Target, the bacterial crossover junction endodeoxyribonuclease RuvC: MKVLGVDPGTYKTGWGFIEGTRGGFSRCEWGVIKPVKTRPLPQRLACVYDGLDDIRKKYVPDVIVCEDTFLHKDVRAALSIGRAWAMAALAAAKNGLPFSTYSPTEIKKSVTGYGRAGKEQMTSQIRTLLGISGEVPEDAADALSCAYCHLTDMRNYTQKPFLECAR

Starting design, a 77-residue minibinder: GMSPLERLEAEFRRFVERALAALRRLVAGVFVADENGRSQPPPGGSLSEARVRALLRALDEIDRETRRYERRLAALQ

Modelled complex:
């Protein structure tokens, strides 16, 4: 399974690509899309979309995944995240790819075993899990964590989703 | 009661919450669920152009309302 995780933002969008299975991975790539900060918002969003589409073409993922939350203490930050999140979803939709989302709690539990993990814990643990020896930008680490969550989610392999059974 | 600034901020927060909820629904409406409950593109590879255009229009409206809020905020200072 080839998974492209995205940590959306209009000034920085992290991405992380993992190829593998629940039991192990064969390839890991990551980076950050940084639109020119002084450009108008529509042009920054176009840069995020184009950057994600270039990465999609290069790595040929089977799925694009994101964290599924817009709620933020700062409503302007929530809007920025929501707009960039929509660009990731659009990149998936326009190219016939599935688009999956995970809660912050699901991602944290997948990476650290705990639903309440600090940012440094998350970055440190995802580097360890993926065998990354160098520095990873926080936005890329967040994107890799989302991709890892999808790669290790048993619901993506043969079982019916838990939510369908929990009616 | 509420000051003009407090009313403006409350109004904008309500708009943001509704706009983000609408954005989530529009994105969800672009996909269909597979047998595992995962979002998949529609069969046949054809995207609903109407749904994509609605998504882009919603993003544009959010941008316009944000700029309107910023102008109104500046006018109160």
């Amino acid at each position: 399974m080839k998974v492209l995780g995205v940590d959306p933002g209009t000034y920085k969008t992290g991405w992380g690509f993992i190829e593998g299975t629940r039991g192990g991975f064969s390839r890991c790539e990551w980076g950050v899309i940084k639109p020119v900060k002084t450009r108008p918002l529509p042009q920054r969003l176009a840069c995020v979309y184009d950057g994600l589409d270039d990465i999609r073409k290069k790595y040929v993922p089977d799925v694009i995944v994101c964290e599924d939350t817009f709620l933020h203490k700062d409503v302007r930050a929530a809007l920025s995240i929501g707009r960039a999140w929509a660009m990731a979803a659009l990149a998936a939709a326009k190219n016939g790819l599935p688009f999956s989302t995970y809660s912050p709690t699901e991602i944290k539990k997948s990476v650290t075993g705990y639903g309440r993990a600090g940012k440094e814990q998350m970055t440190s643990q995802i580097r360890t899990l993926l065998g990354i020896s160098g520095e990873v930008p926080e936005d890329a680490a967040d994107a890799l964590s989302c991709a890892y969550c999808h790669l290790t989610d048993m619901r993506n392999y043969t079982q019916k989703p838990f939510l369908e059974c929990a009616r | 009661g509420m000051s003009p600034l407090e009313r403006l901020e409350a109004e904008f927060r309500r708009f943001v919450e509704r706009a983000l909820a609408a954005l989530r629904r529009l994105v969800a409406g672009v996909f269909v669920a597979d047998e595992n409950g995962r979002s998949q593109p529609p069969p046949g590879g054809s995207l609903s152009e109407a749904r994509v255009r609605a998504l882009l229009r919603a993003l544009d409206e959010i941008d316009r309302e944000t700029r309107r809020y910023e102008r109104r905020l500046a006018a109160l200072q």

The site on RuvC centered on a largely nonpolar helical stretch from Val75 to Asn95, followed by a loop and the strand from Phe99 to Tyr102. Charged target residues, including Asp68, Arg76, Arg83 and Asp153, dotted the area. The binder faced this surface with two helices and the loops and strands between them. All structures and outcomes here were computed, so each change in binding is a prediction rather than a measurement. Every variant was built on and compared with the baseline, meaning the best design up to that point.

Valine in place of the binder's Ser39 was computed to be negative for binding. The serine, on the second strand, had only grazed target Pro98 and Phe99. Valine usually suits strands, but this variant could not be placed reliably, leaving no contacts to explain the loss.

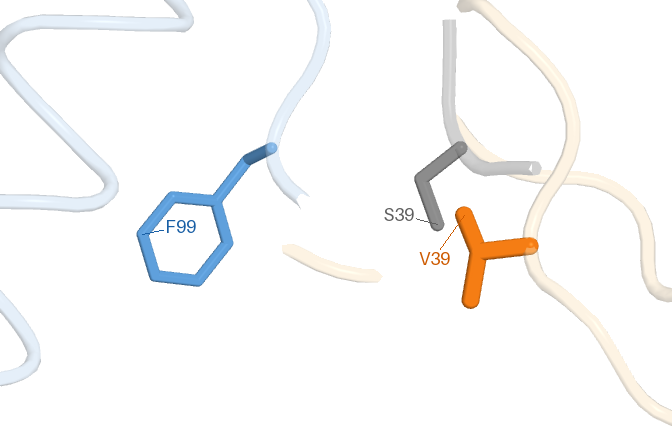
Valine in place of Ser39, overlaid on the earlier pose near target Phe99, with the old side chain gray, the new one orange and target residues blue. Only one of the repeated predictions is pictured each time, with dashes for its possible hydrogen bonds; some don't hold up in repeat predictions, and the text doesn't count them.

With valine in place of Ser46, predicted affinity came out ahead of the baseline. This loop serine had made no consistent contact, whereas valine rested against target Gly96 and Pro98. The binder shifted, costing its Arg38 a hydrogen bond to target Tyr102 and a salt bridge to Asp153, so the added nonpolar packing may have outweighed those losses. Val46 was carried forward.

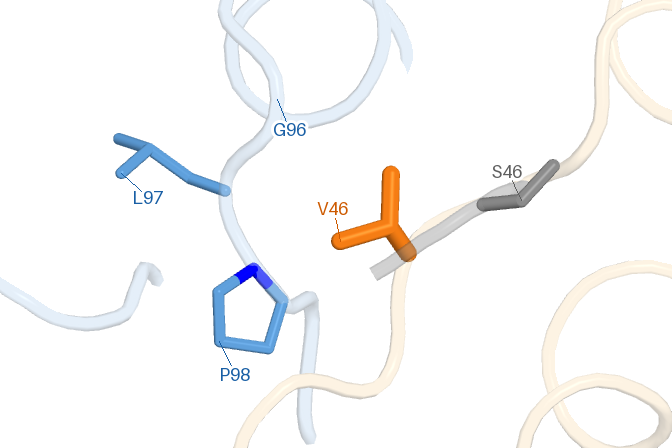
Valine in place of Ser46 by target Gly96, Leu97 and Pro98, with the old binder overlaid on the new pose.

Glutamine in place of Glu70 was predicted to perform far worse than the baseline. The glutamate, on the second helix, had formed a salt bridge with target Arg76, and the variant had no dependable binding orientation. Glutamine is similar in size but neutral, which points to the lost charge as the likely cause.

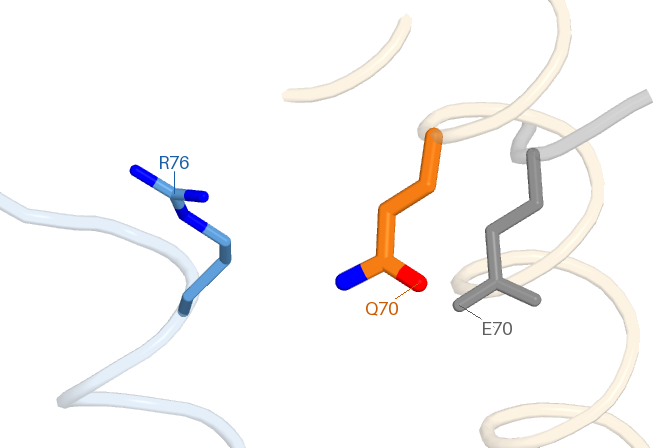
Glutamine in place of Glu70, with target Arg76.

When valine was introduced in place of Leu47, modelled binding stayed about the same, and leucine was retained. Both side chains lay against target Ala93 from the binder's loop. The pose adjusted and traded a few helix contacts, but a shorter nonpolar residue apparently served equally well.

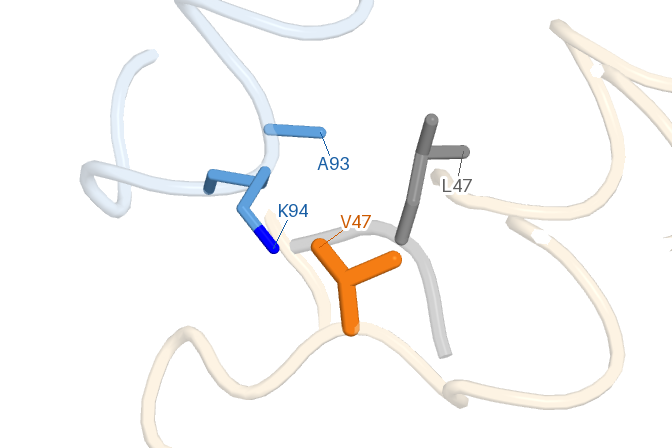
Valine in place of Leu47 by target Ala93 and Lys94, with the old binder overlaid on the new pose.

Arginine in place of Met2, together with valine in place of Thr66, had an unfavorable predicted effect. Neither residue at position 2 engaged the target steadily, and position 66, on the second helix, only skimmed target Leu79 and Arg83 before and after. The shifted binder even recovered the hydrogen bond and salt bridge of its Arg38, so the contacts did not account for the decline.

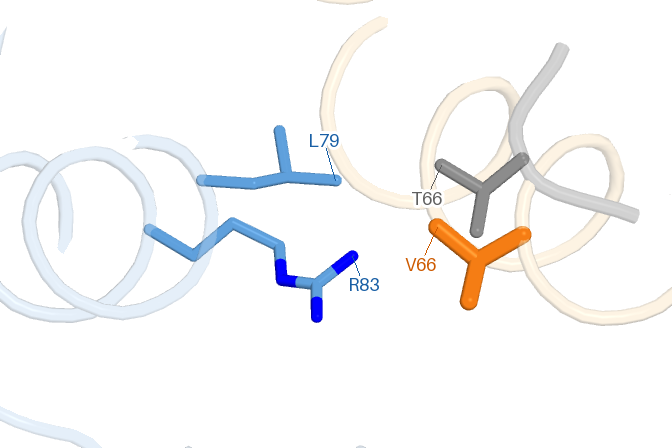
Valine in place of Thr66, with target Leu79 and Arg83.

Relative to the baseline, tyrosine in place of Leu55 and glutamate in place of Ile62 made the computed interaction neither stronger nor weaker. Both sat on the second helix. Position 55 exchanged target Leu90 for Trp85 and Ala86, while the charged glutamate kept little of isoleucine's contact with Leu79. As the binder moved, its loop gained packing and its first helix lost some. Gains and losses may have cancelled, and neither substitution was kept.

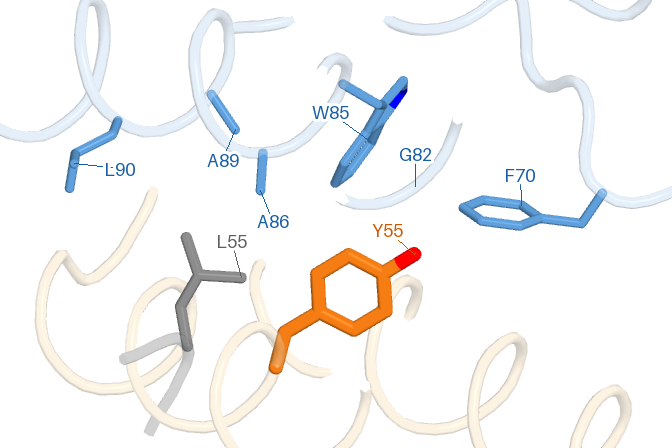
Tyrosine in place of Leu55, with target residues including Trp85, Ala86 and Leu90.

Phenylalanine in place of Val27 was computed to count against binding. From the first helix, valine had touched target Trp85 and Phe99, whereas the ring met Trp85, Ala89 and Leu90. The pose changed and binder Leu59 left target Ala86, suggesting that the extra bulk altered how the helices were seated.

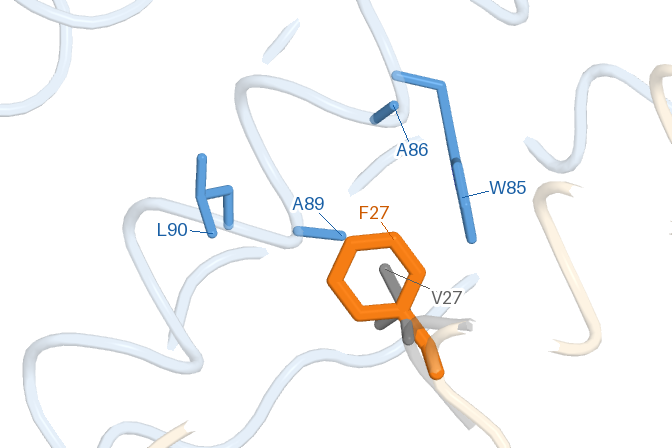
Phenylalanine in place of Val27 by target Trp85, Ala86, Ala89 and Leu90, with the old binder overlaid on the new pose.

With isoleucine in place of Gly45 and tryptophan in place of Val52, expected affinity fell far behind the baseline. The loop glycine had shared a backbone hydrogen bond with target Phe99, and Val52, on the second helix, had lightly touched target Leu90 and Ala93. No trustworthy complex emerged. Isoleucine may have restricted the loop, or tryptophan may have crowded the interface, but their effects could not be separated.

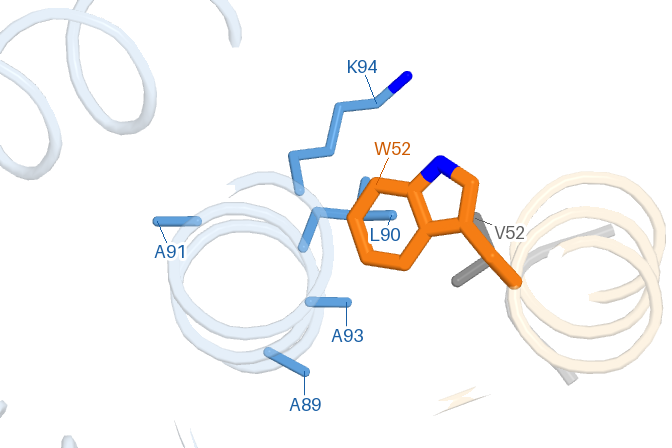
Tryptophan in place of Val52, overlaid on the earlier pose near target residues including Leu90, Ala93 and Lys94.

Valine in place of Thr66, this time alone, was predicted to perform far worse than the baseline. Either residue merely brushed target Leu79 and Arg83. Valine lacks threonine's hydroxyl, and Thr66 had hydrogen-bonded to Arg83 in the starting design, so polarity may matter here, although the baseline lacked that bond. The contacts explained neither the size of the drop nor why it was milder alongside binder Arg2.

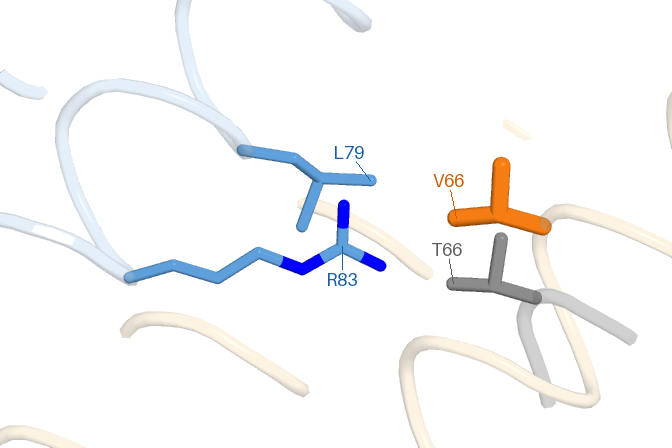
Valine in place of Thr66 as a single substitution, with target Leu79 and Arg83.

When serine was put in place of Phe12, modelled binding weakened sharply. The ring, on the first helix, had covered target Val75, and the serine variant found no convincing placement. A small polar side chain probably could not replace that hydrophobic contact.

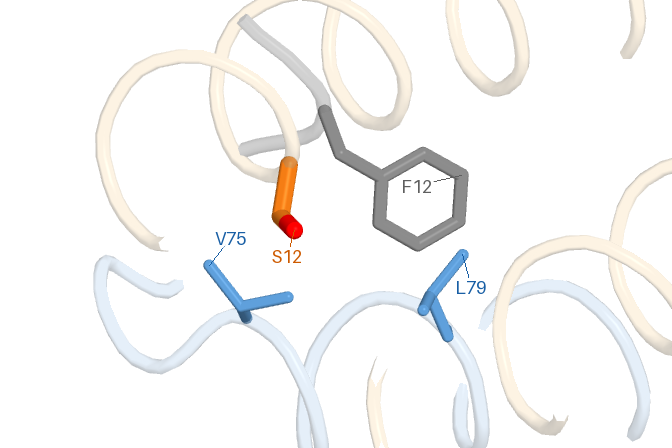
Serine in place of Phe12, with target Val75 and Leu79.

Leucine in place of Ser39 had a favorable predicted effect. Serine had no lasting contact in this baseline, but in the shifted pose leucine packed against target Phe99 and formed a backbone hydrogen bond with it, as paired strands do. Since valine had fared poorly here, albeit on an earlier baseline, leucine's reach or shape probably mattered beyond its hydrophobicity. Leu39 joined Val46 in the baseline.

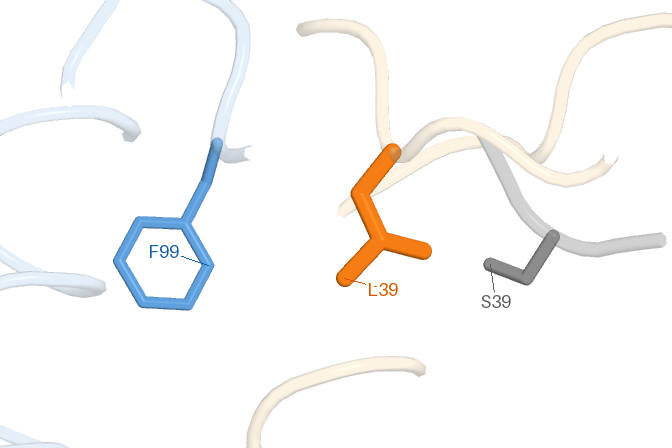
Leucine in place of Ser39 by target Phe99, with the old binder overlaid on the new pose.

Relative to that baseline, methionine in place of Val30 and alanine in place of Leu47 made the predicted interaction much stronger. At the end of the first helix, valine had scarcely reached target Ala93, while the longer, flexible methionine spread across Ala89, Leu90 and Ala93. Alanine gave up leucine's contact with target Lys94, but stayed against Ala93 and added a backbone hydrogen bond to it. Fuller nonpolar coverage and a closer loop could each have contributed, and both substitutions were carried forward.

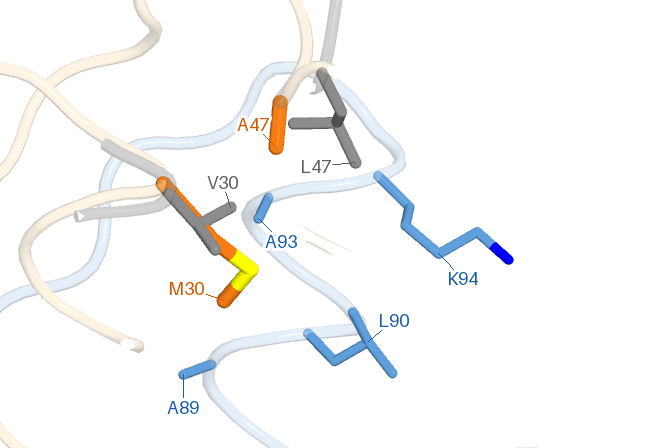
Methionine in place of Val30 and alanine in place of Leu47, with target Ala89, Leu90, Ala93 and Lys94.

Glutamate in place of Asn36, with alanine in place of Val46, was computed to leave binding essentially flat. Loop position 36 remained at the fringe of target Arg155, forming no salt bridge despite its new charge. Val46 had by now settled against target Lys94 and Asn95, and alanine made only glancing contacts. A new backbone hydrogen bond from binder Gly45 to target Gly96 may have compensated. The baseline stayed unchanged.

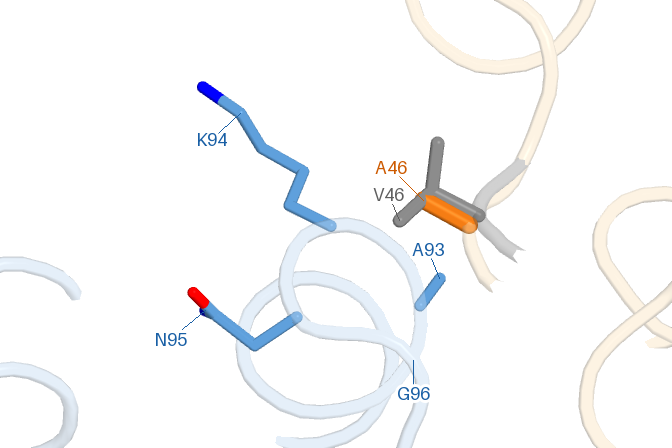
Alanine in place of Val46, with target Ala93, Lys94, Asn95 and Gly96.

With leucine in place of Ala47 and arginine in place of Glu70, predicted affinity came out behind the baseline. Leucine regained target Lys94 but lost the backbone bond to Ala93. Arginine gave up the salt bridge to target Arg76 and found no stable partner. The result fit the earlier glutamine variant in suggesting a need for negative charge, though either substitution could have contributed.

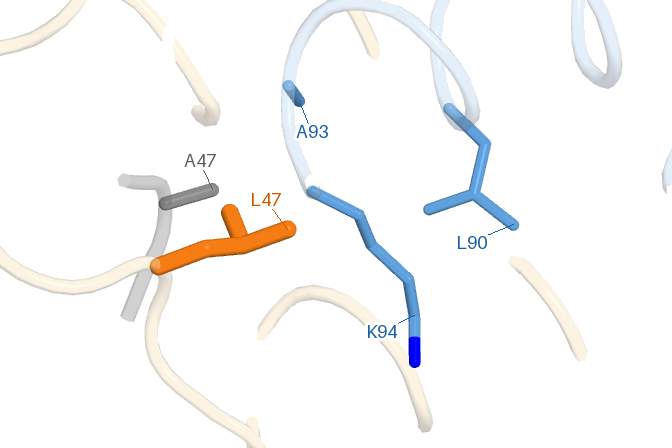
Leucine in place of Ala47, with target Leu90, Ala93 and Lys94.

Valine in place of Phe31 was predicted to perform far worse than the baseline. Just past the first helix, the ring had nestled against target Ala92, Ala93 and Phe99, none of which valine held. Binder Leu23, Val27 and Met30 also lost some packing, so the ring probably helped seat the neighboring helix.

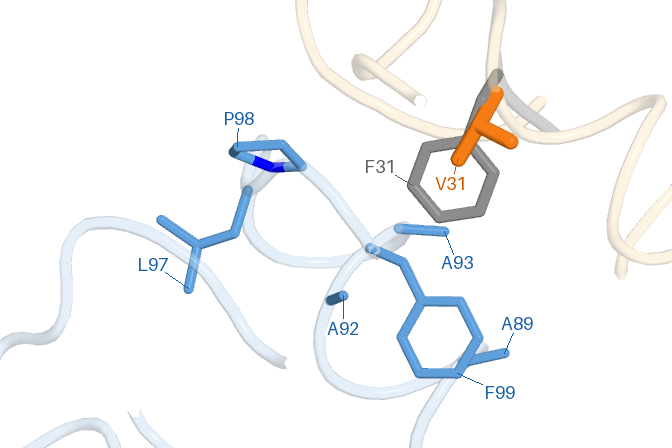
Valine in place of Phe31, with target residues including Ala92, Ala93 and Phe99.

The best design overall carried Met30, Leu39, Val46 and Ala47. Its complex was modelled with confidence, and it was predicted to bind far better than the start.

Final design: GMSPLERLEAEFRRFVERALAALRRLVAGMFVADENGRLQPPPGGVASEARVRALLRALDEIDRETRRYERRLAALQ

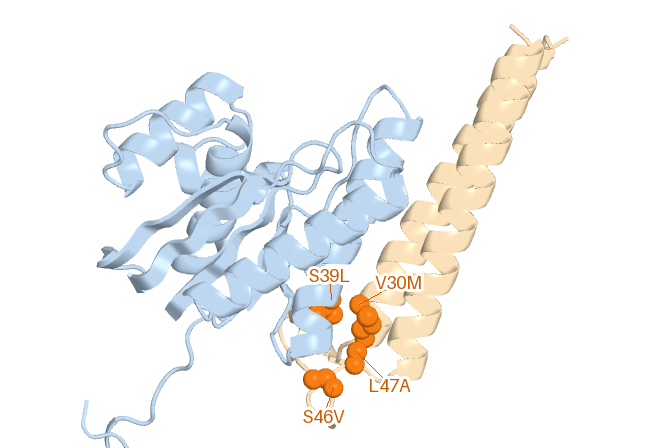
The whole final complex, with the target pale blue, the binder pale orange and side chains that differ from the start as orange spheres.

For this target, the predictions favored a hydrophobic first helix with an aromatic residue toward each end: binder Phe12 on target Val75, and Phe31 on Ala92, Ala93 and Phe99. Between them, the binder's Val16, Leu20, Leu23, compact Val27 and longer Met30 covered the helical face. Its strand did best with leucine at 39 against target Phe99, and its loop with small nonpolar residues at 46 and 47, though the gain from Ala47 and Met30 was seen only jointly.

Around that core, the favored design paired binder Glu70 with target Arg76. Salt bridges also ran from binder Arg24, Arg38 and Asp63 to target Asp68, Asp153 and Arg83, respectively, although these positions were never varied. The predictions argued against shrinking either aromatic residue, removing the negative charge at 70, putting phenylalanine at 27, using valine at 39 or 66, or enlarging Gly45 and Val52 together.